Student: Which surface of the target, a BRCT domain-containing protein from Nostocales, does this 84-residue minibinder cover?

Target: MDTNNWLLDTLIYYRQIEFFTRYQDFSNKELVDEVKKLAKKLYSNTYERFFDEQNDWYVLNLDRQRVFDIDFGSIHDDCAIEGINQSIRQLVNVAEISRGFFTPNKVTSYYINECHGKIYSEKDLLNYFDSLPPDENIYHFYKNIVDFEIDGSRHLIVGSYDPSLTAFQINKIIINTGYQFYLGEFGDPTPMLLLNQEEAQKLEQERGLRANVIRRVGDTSWLNLPSNL

Starting binder: MSLIEKYEEILKEMEKKIKKHEISANKELLFKNLVLAYKILKRRSEKRGGDLSSPKDKKFIKYFEKQAKEVLDEILEEIEEKKK

Predicted complex (target, then binder):
Amino acid sequence: MDTNNWLLDTLIYYRQIEFFTRYQDFSNKELVDEVKKLAKKLYSNTYERFFDEQNDWYVLNLDRQRVFDIDFGSIHDDCAIEGINQSIRQLVNVAEISRGFFTPNKVTSYYINECHGKIYSEKDLLNYFDSLPPDENIYHFYKNIVDFEIDGSRHLIVGSYDPSLTAFQINKIIINTGYQFYLGEFGDPTPMLLLNQEEAQKLEQERGLRANVIRRVGDTSWLNLPSNL
Amino acid sequence: MSLIEKYEEILKEMEKKIKKHEISANKELLFKNLVLAYKILKRRSEKRGGDLSSPKDKKFIKYFEKQAKEVLDEILEEIEEKKK
């Protein structure tokens, strides 16, 4: 099938199941043109060539209201630390693709000093830093706990630089909605999106689009929450 | 102008835009988080007479600048989108 015809047919299909809803006023042909502009803006001038492979994930990666691209290679570099700022970024990344099923409020953080296990609120952390000698290393906080509310209920997660670990914990919180975050079978970057089971089955049956429930293999003790929060 | 003073000016200008244009709760949270990182960096700098030259300082500055660019660009995009 010709690449432009494939792209048009693919966009027609995904618009029917609530992808690209930001562009609901576009004709299908206008959306084809817009998707090519998005490919250039979000990735590169050469990203459009990947449409020749006719893999739906290259198209779905362009819908940033539904799909978050996890760059696991970037996580592995110096940017792969669980720092003061990354936990909140990943919480927001997950919330922004959650289709309204995850809308946290009253978000705060706690910081755990790994050396002695003491827990600091944001205010206490700043006061603690004010008390330190000038040559003291302030960068030994390795664990961040994110505290938020959903519909008046308090929840805690372990903050992570890895958005899939954030989403893994959120899946347990939203389990009663019937929705959960899935990882697309694509490679690197790995698409992440919120689906229910019926949607995941329909995508596989109708488009051969495979996505898997987020699972953790190995030691998960890192995700254990402190008992005294 | 020091690095910290430059960051302060940028964040103050963005705060004015946020008050004027109202942004989503998610973007407000990202901005609050960025301000916390700035406050930590400022305190570190003040205690060391402006010295942020250690390897860990440089690593934190690298993350702060990347986070700042991303958050501020996203906020500006949201403001421009609402004008449409």

Tutor: The binder's second helix lies across two target helices, one bearing Ile88, Arg89 and Val92, the other Leu126 and Asp130, and reaches the loop from Leu132 to Tyr139. Its third helix also meets Tyr139 and Arg89. Every structure and binding effect here, however plausible, is computed rather than measured.

Student: The starting binder is our template, the design each round edits and is compared with. Take L30K, Y63R and Q67L. Leu30 rests against the target's Arg89 and Val92, Tyr63 grazes its Gln86, and Gln67 brushes Gln86 and Arg89. Is affinity likely to rise or fall?

Tutor: Likely to fall sharply, and no reliable docking emerges. Lysine may suit the greasy spot beside Val92 and the positive Arg89 poorly, though any of the edits could be responsible.

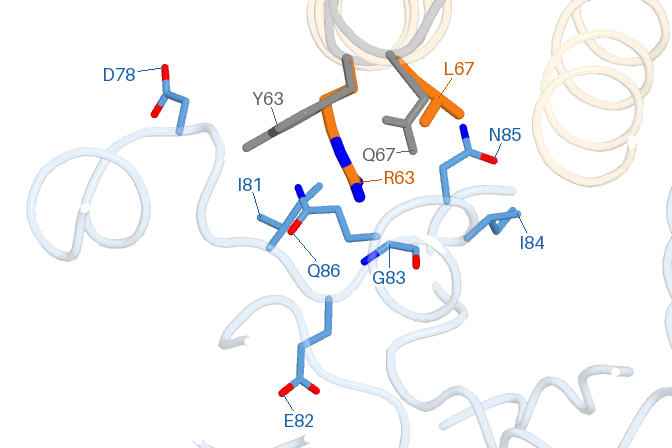
Y63R and Q67L overlaid on the template's pose near the target's Glu82, Asn85 and Gln86, with old side chains gray, new ones orange and target residues blue. Dashes in these pictures mark polar contacts in a single prediction; the text follows the consensus of the predictions, so the two can differ.

Student: Would L30M, K47D and K56F help or hurt? Besides the Leu30 contacts, Lys47 hydrogen-bonds to the target's backbone at Asp130 and Leu132, and Lys56 leans on its Tyr139.

Tutor: Hurt badly, the prediction says, leaving the binder's placement uncertain. Aspartate cannot donate those hydrogen bonds and may repel the target's Asp130.

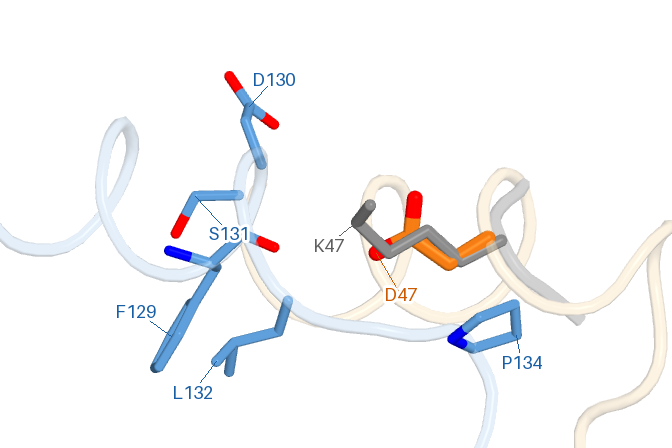
K47D overlaid on the template's pose, near the target's Asp130, Leu132 and Pro134.

Student: Are L30P and E70R bad news for binding? Leu30 has its usual partners, and Glu70 only skims the target's Arg89.

Tutor: Yes, very bad news in the model. Pro30 keeps those partners, but the binder moves and Arg70 sits near the target's like-charged Arg89. Repulsion and a proline-strained helix are both plausible causes.

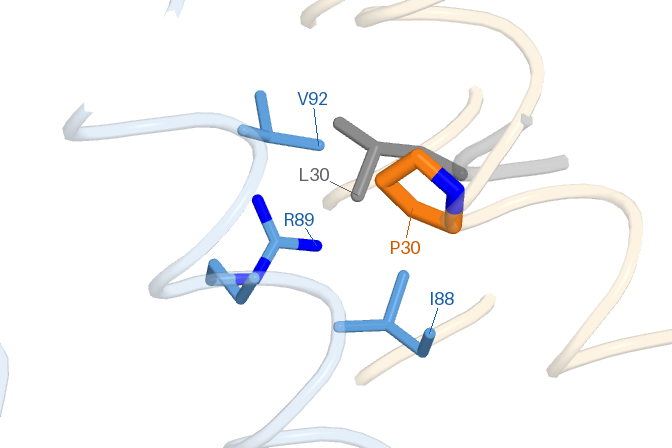
L30P beside the target's Ile88, Arg89 and Val92.

Student: Does a variant with Q67E, E74N and E77I bind more or less avidly? Gln67 brushes the target's Arg89, Glu74 forms a salt bridge with it, and Glu77 has no lasting contact.

Tutor: Less avidly, by prediction. Glu67 takes over the bridge, Asn74 and Ile77 hold nothing, and the binder repositions. Moving the charge along the helix may draw it into a poorer fit.

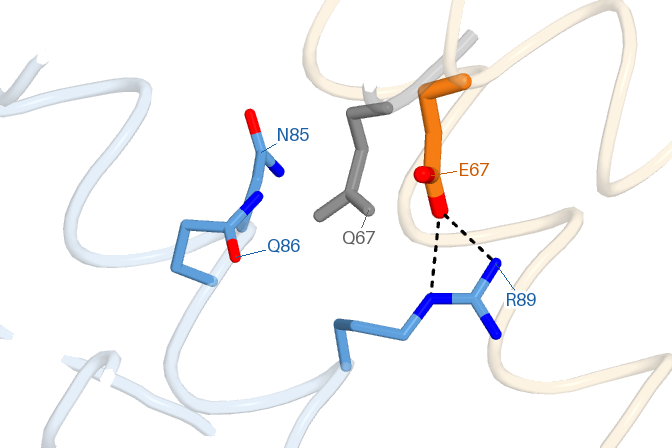
Q67E near the target's Asn85, Gln86 and Arg89.

Student: Assess L30I with K32P for a gain or loss of affinity. Leu30 meets the target's Arg89 and Val92, while Lys32 has no regular partner.

Tutor: A loss is likely. Ile30 keeps both contacts and Pro32 makes none, but the binder's Leu29 leaves the target's Ile88. Proline lacks the backbone hydrogen a helix needs, so it may distort this stretch.

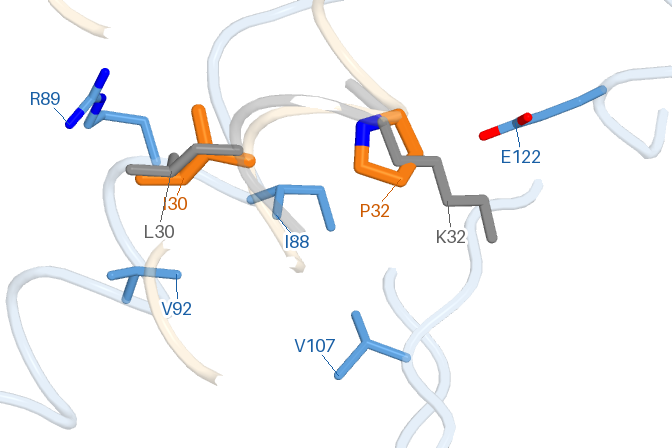
L30I and K32P with the target's Ile88, Arg89, Val92 and Glu122.

Student: Would N26I, L36V and K39F help or hurt? Asn26 touches the target's Val92, Leu36 sits against its Tyr111, Glu122 and Leu126, and Lys39 lies along Leu126.

Tutor: They are predicted to hurt. Ile26 adds the target's Leu91 and Pro104, and Phe39 keeps Leu126, but Val36 retains only Glu122. Valine is probably too short here, at a cost that may outweigh the gains.

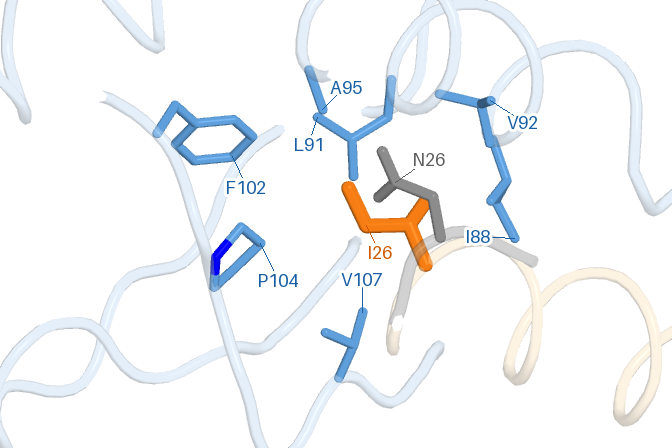
N26I with the template overlaid on the new pose, near the target's Leu91, Val92 and Pro104.

Student: Is L30I with L41I bad news? Leu30 contacts the target's Arg89 and Val92, and Leu41 just reaches its Tyr139.

Tutor: Yes, the computed loss is large. The binder shifts, Ile30 loses Val92, and Ile41 has no stable contact. Isoleucine branches nearer the backbone than leucine, which may spoil the fit at either position.

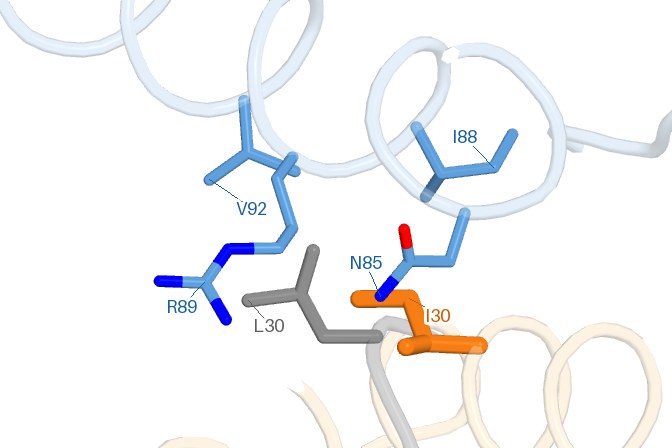
L30I beside the target's Ile88, Arg89 and Val92.

Student: Is binding more or less avid with K56T and V71I? Lys56 leans on the target's Tyr139, and Val71 grazes its Arg89.

Tutor: Much less avid, as modelled. Ile71 still grazes Arg89, while Thr56 trades Tyr139 for hydrogen bonds to the target's backbone at Pro133 and Pro134. The binder resettles, and its Asn33 and Arg44 lose their bonds to the target's backbone. The new bonds seem to come at the expense of the original fit.

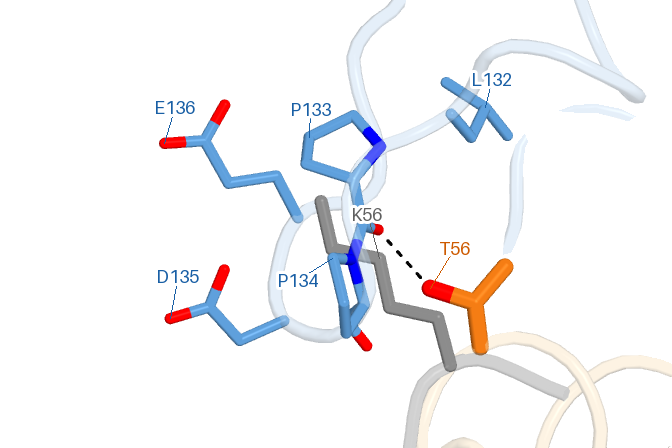
K56T with the template overlaid on the new pose, beside the target's Pro133 and Pro134.

Student: Are L29I and A37S likely to gain or lose affinity? Leu29 nestles among the target's Ile88, Val92 and Val107, and Ala37 brushes its Asn85.

Tutor: Likely to lose it. Ile29 gives up Ile88. Ser37 hydrogen-bonds to Asn85, but the binder's Asn33 loses its bond to that residue's backbone, so the serine may merely replace one bond with another.

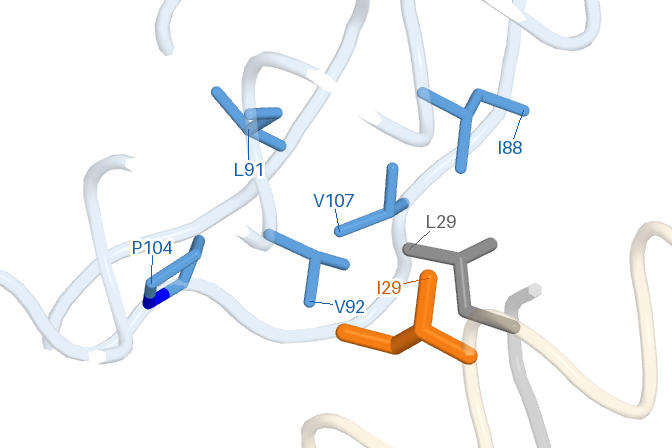
L29I among the target's Ile88, Val92 and Val107.

Student: Would L30M, R43Y and E74Q help or hurt? Leu30 covers the target's Arg89 and Val92, Arg43 lies on its Leu126 and pairs with Asp130, and Glu74 pairs with Arg89.

Tutor: Hurt greatly, in the prediction. The binder moves, and Met30 and Gln74 lose touch. Tyr43 hydrogen-bonds to the target's Asn127, and the binder's Lys47 picks up Asp130, but that apparently cannot offset the lost packing and the original salt bridges.

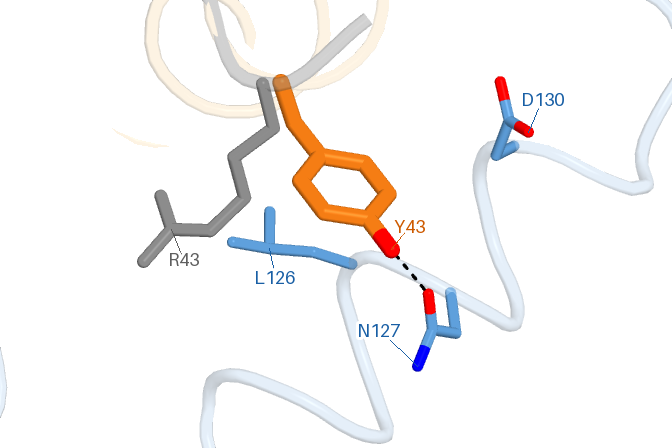
R43Y with the template overlaid on the new pose, near the target's Leu126, Asn127 and Asp130.

Student: Are L30Q and L36M bad news? These leucines meet the target at Arg89 and Val92, and at Tyr111, Glu122 and Leu126, respectively.

Tutor: Yes, predicted binding drops steeply, with no trustworthy arrangement of the complex. Polar glutamine and flexible methionine may each fill their patch less well than leucine.

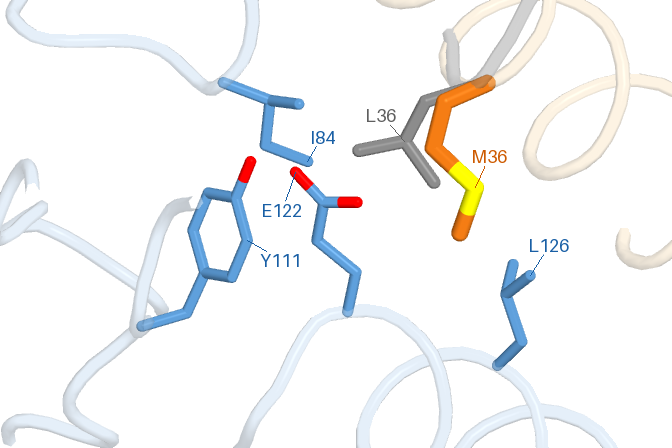
L36M overlaid on the template's pose, near the target's Tyr111, Glu122 and Leu126.

Student: Does K56E with Y63H bind more or less avidly? Lys56 rests on the target's Tyr139, and Tyr63 skims its Gln86.

Tutor: More avidly, by prediction, and this becomes the template. Glu56 stays on Tyr139, His63 lightly meets the target's Asn85, and the binder's Lys59 leaves the target's Asp78. These contacts don't explain the gain.

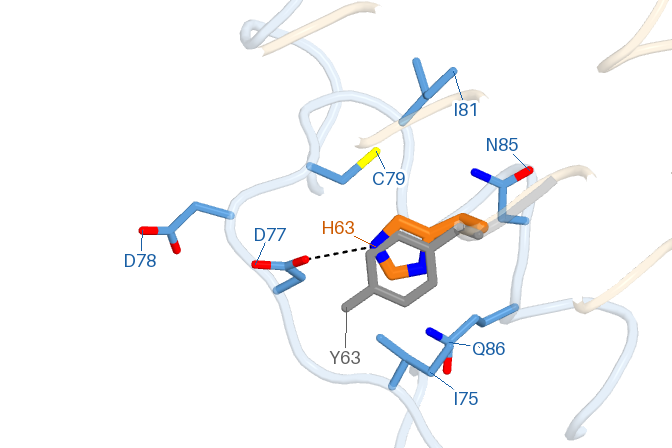
Y63H near the target's Ile81, Asn85 and Gln86.

Student: Assess L36F, K47R and E56N for a gain or loss. Leu36 touches the target's Tyr111, Glu122 and Leu126, Lys47 now bonds only to its Asp130 backbone, and Glu56 rests on Tyr139.

Tutor: A gain is likely, and all three edits enter the template. Phe36 and Asn56 keep the same partners, while Arg47 hydrogen-bonds to the target's backbone at Phe129, Asp130 and Leu132. Arginine's several donors suit the carbonyls at a helix end, and phenylalanine may fill its patch better, but their shares cannot be separated.

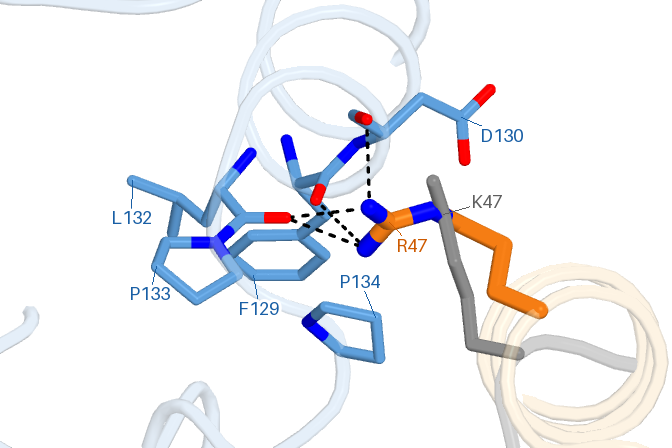
K47R beside the target's Phe129, Asp130, Leu132 and Pro134.

Student: Would L29I with N33S help or hurt? Leu29 sits among the target's Ile88, Val92 and Val107, and Asn33 now just rests against Ile88.

Tutor: Neither, really: predicted binding is about level, so the template stays. Ile29 again loses Ile88, while Ser33 keeps its own contact there and hydrogen-bonds to the target's Asn85. The effects may cancel.

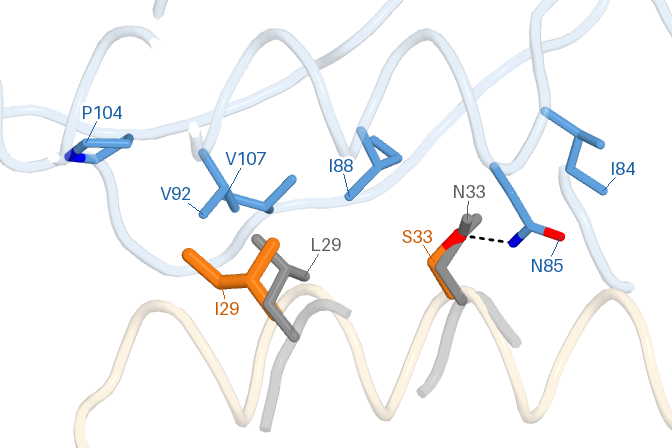
L29I and N33S near the target's Asn85, Ile88, Val92 and Val107.

Student: Are F36M, D57E and H63N bad news? Phe36 covers the target's Tyr111, Glu122 and Leu126, Asp57 hydrogen-bonds to its Tyr139, and His63 now lies against Glu82.

Tutor: Yes, very bad news for modelled binding. The binder shifts, Met36 only grazes Leu126, and Glu57 and Asn63 have no firm partner. Even keeping the charge at 57 fails to preserve the bond, hinting that length matters.

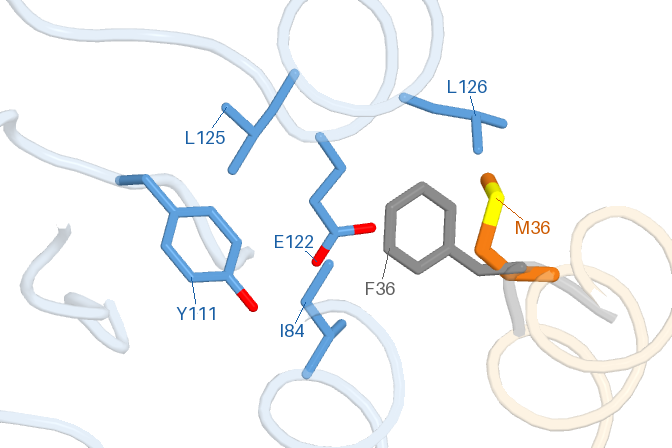
F36M near the target's Tyr111, Glu122 and Leu126.

Student: Is binding more or less avid with L29F, L30A and K59E? Leu29 meets the target's Ile88, Val92 and Val107, Leu30 its Ile88, Arg89 and Val92, and Lys59 brushes Asp78 and Cys79.

Tutor: Less avid, the model says. Phe29 only skims Ile88, Ala30 only skims Arg89, and Glu59 loses contact. Phenylalanine is probably too bulky and alanine too small for this patch.

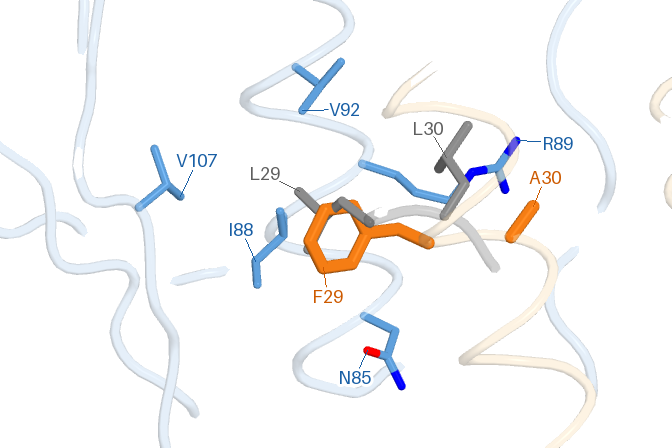
L29F and L30A beside the target's Ile88, Arg89, Val92 and Val107.

Student: Which design is best overall?

Tutor: The current template, which differs from the start by L36F, K47R, K56N and Y63H. It is predicted to bind better, with a confidently modelled interface.

Final binder: MSLIEKYEEILKEMEKKIKKHEISANKELLFKNLVFAYKILKRRSERRGGDLSSPNDKKFIKHFEKQAKEVLDEILEEIEEKKK

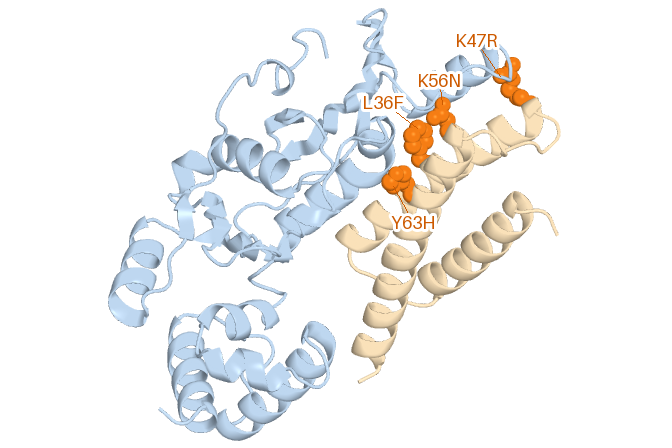
The whole final complex, with the target pale blue, the binder pale orange and side chains that differ from the start as orange spheres.

Student: So what does this target want from a binder?

Tutor: The predictions favor leucines at binder positions 29 and 30, over the target's Ile88, Val92 and Val107, and a bulky hydrophobic residue at 36, with phenylalanine in the best design, against Tyr111 and Leu126. They favor arginines at binder positions 43, 44, 47 and 48, addressing the target's Asp130 and the nearby loop backbone. Around the target's Tyr139, the best design places Asn56, Asp57 and Phe60, while its His63 meets the target's Glu82. The binder's Lys27 and Glu74 supply opposite charges for the target's Glu96 and Arg89.

Since edits always come in groups, single positions remain uncertain, but every variant replacing the binder's Leu30 fares worse in prediction. The results also argue against prolines within the second helix, valine or methionine at 36, an acid at 47, positive charge beside the target's Arg89, and new contacts that displace established ones.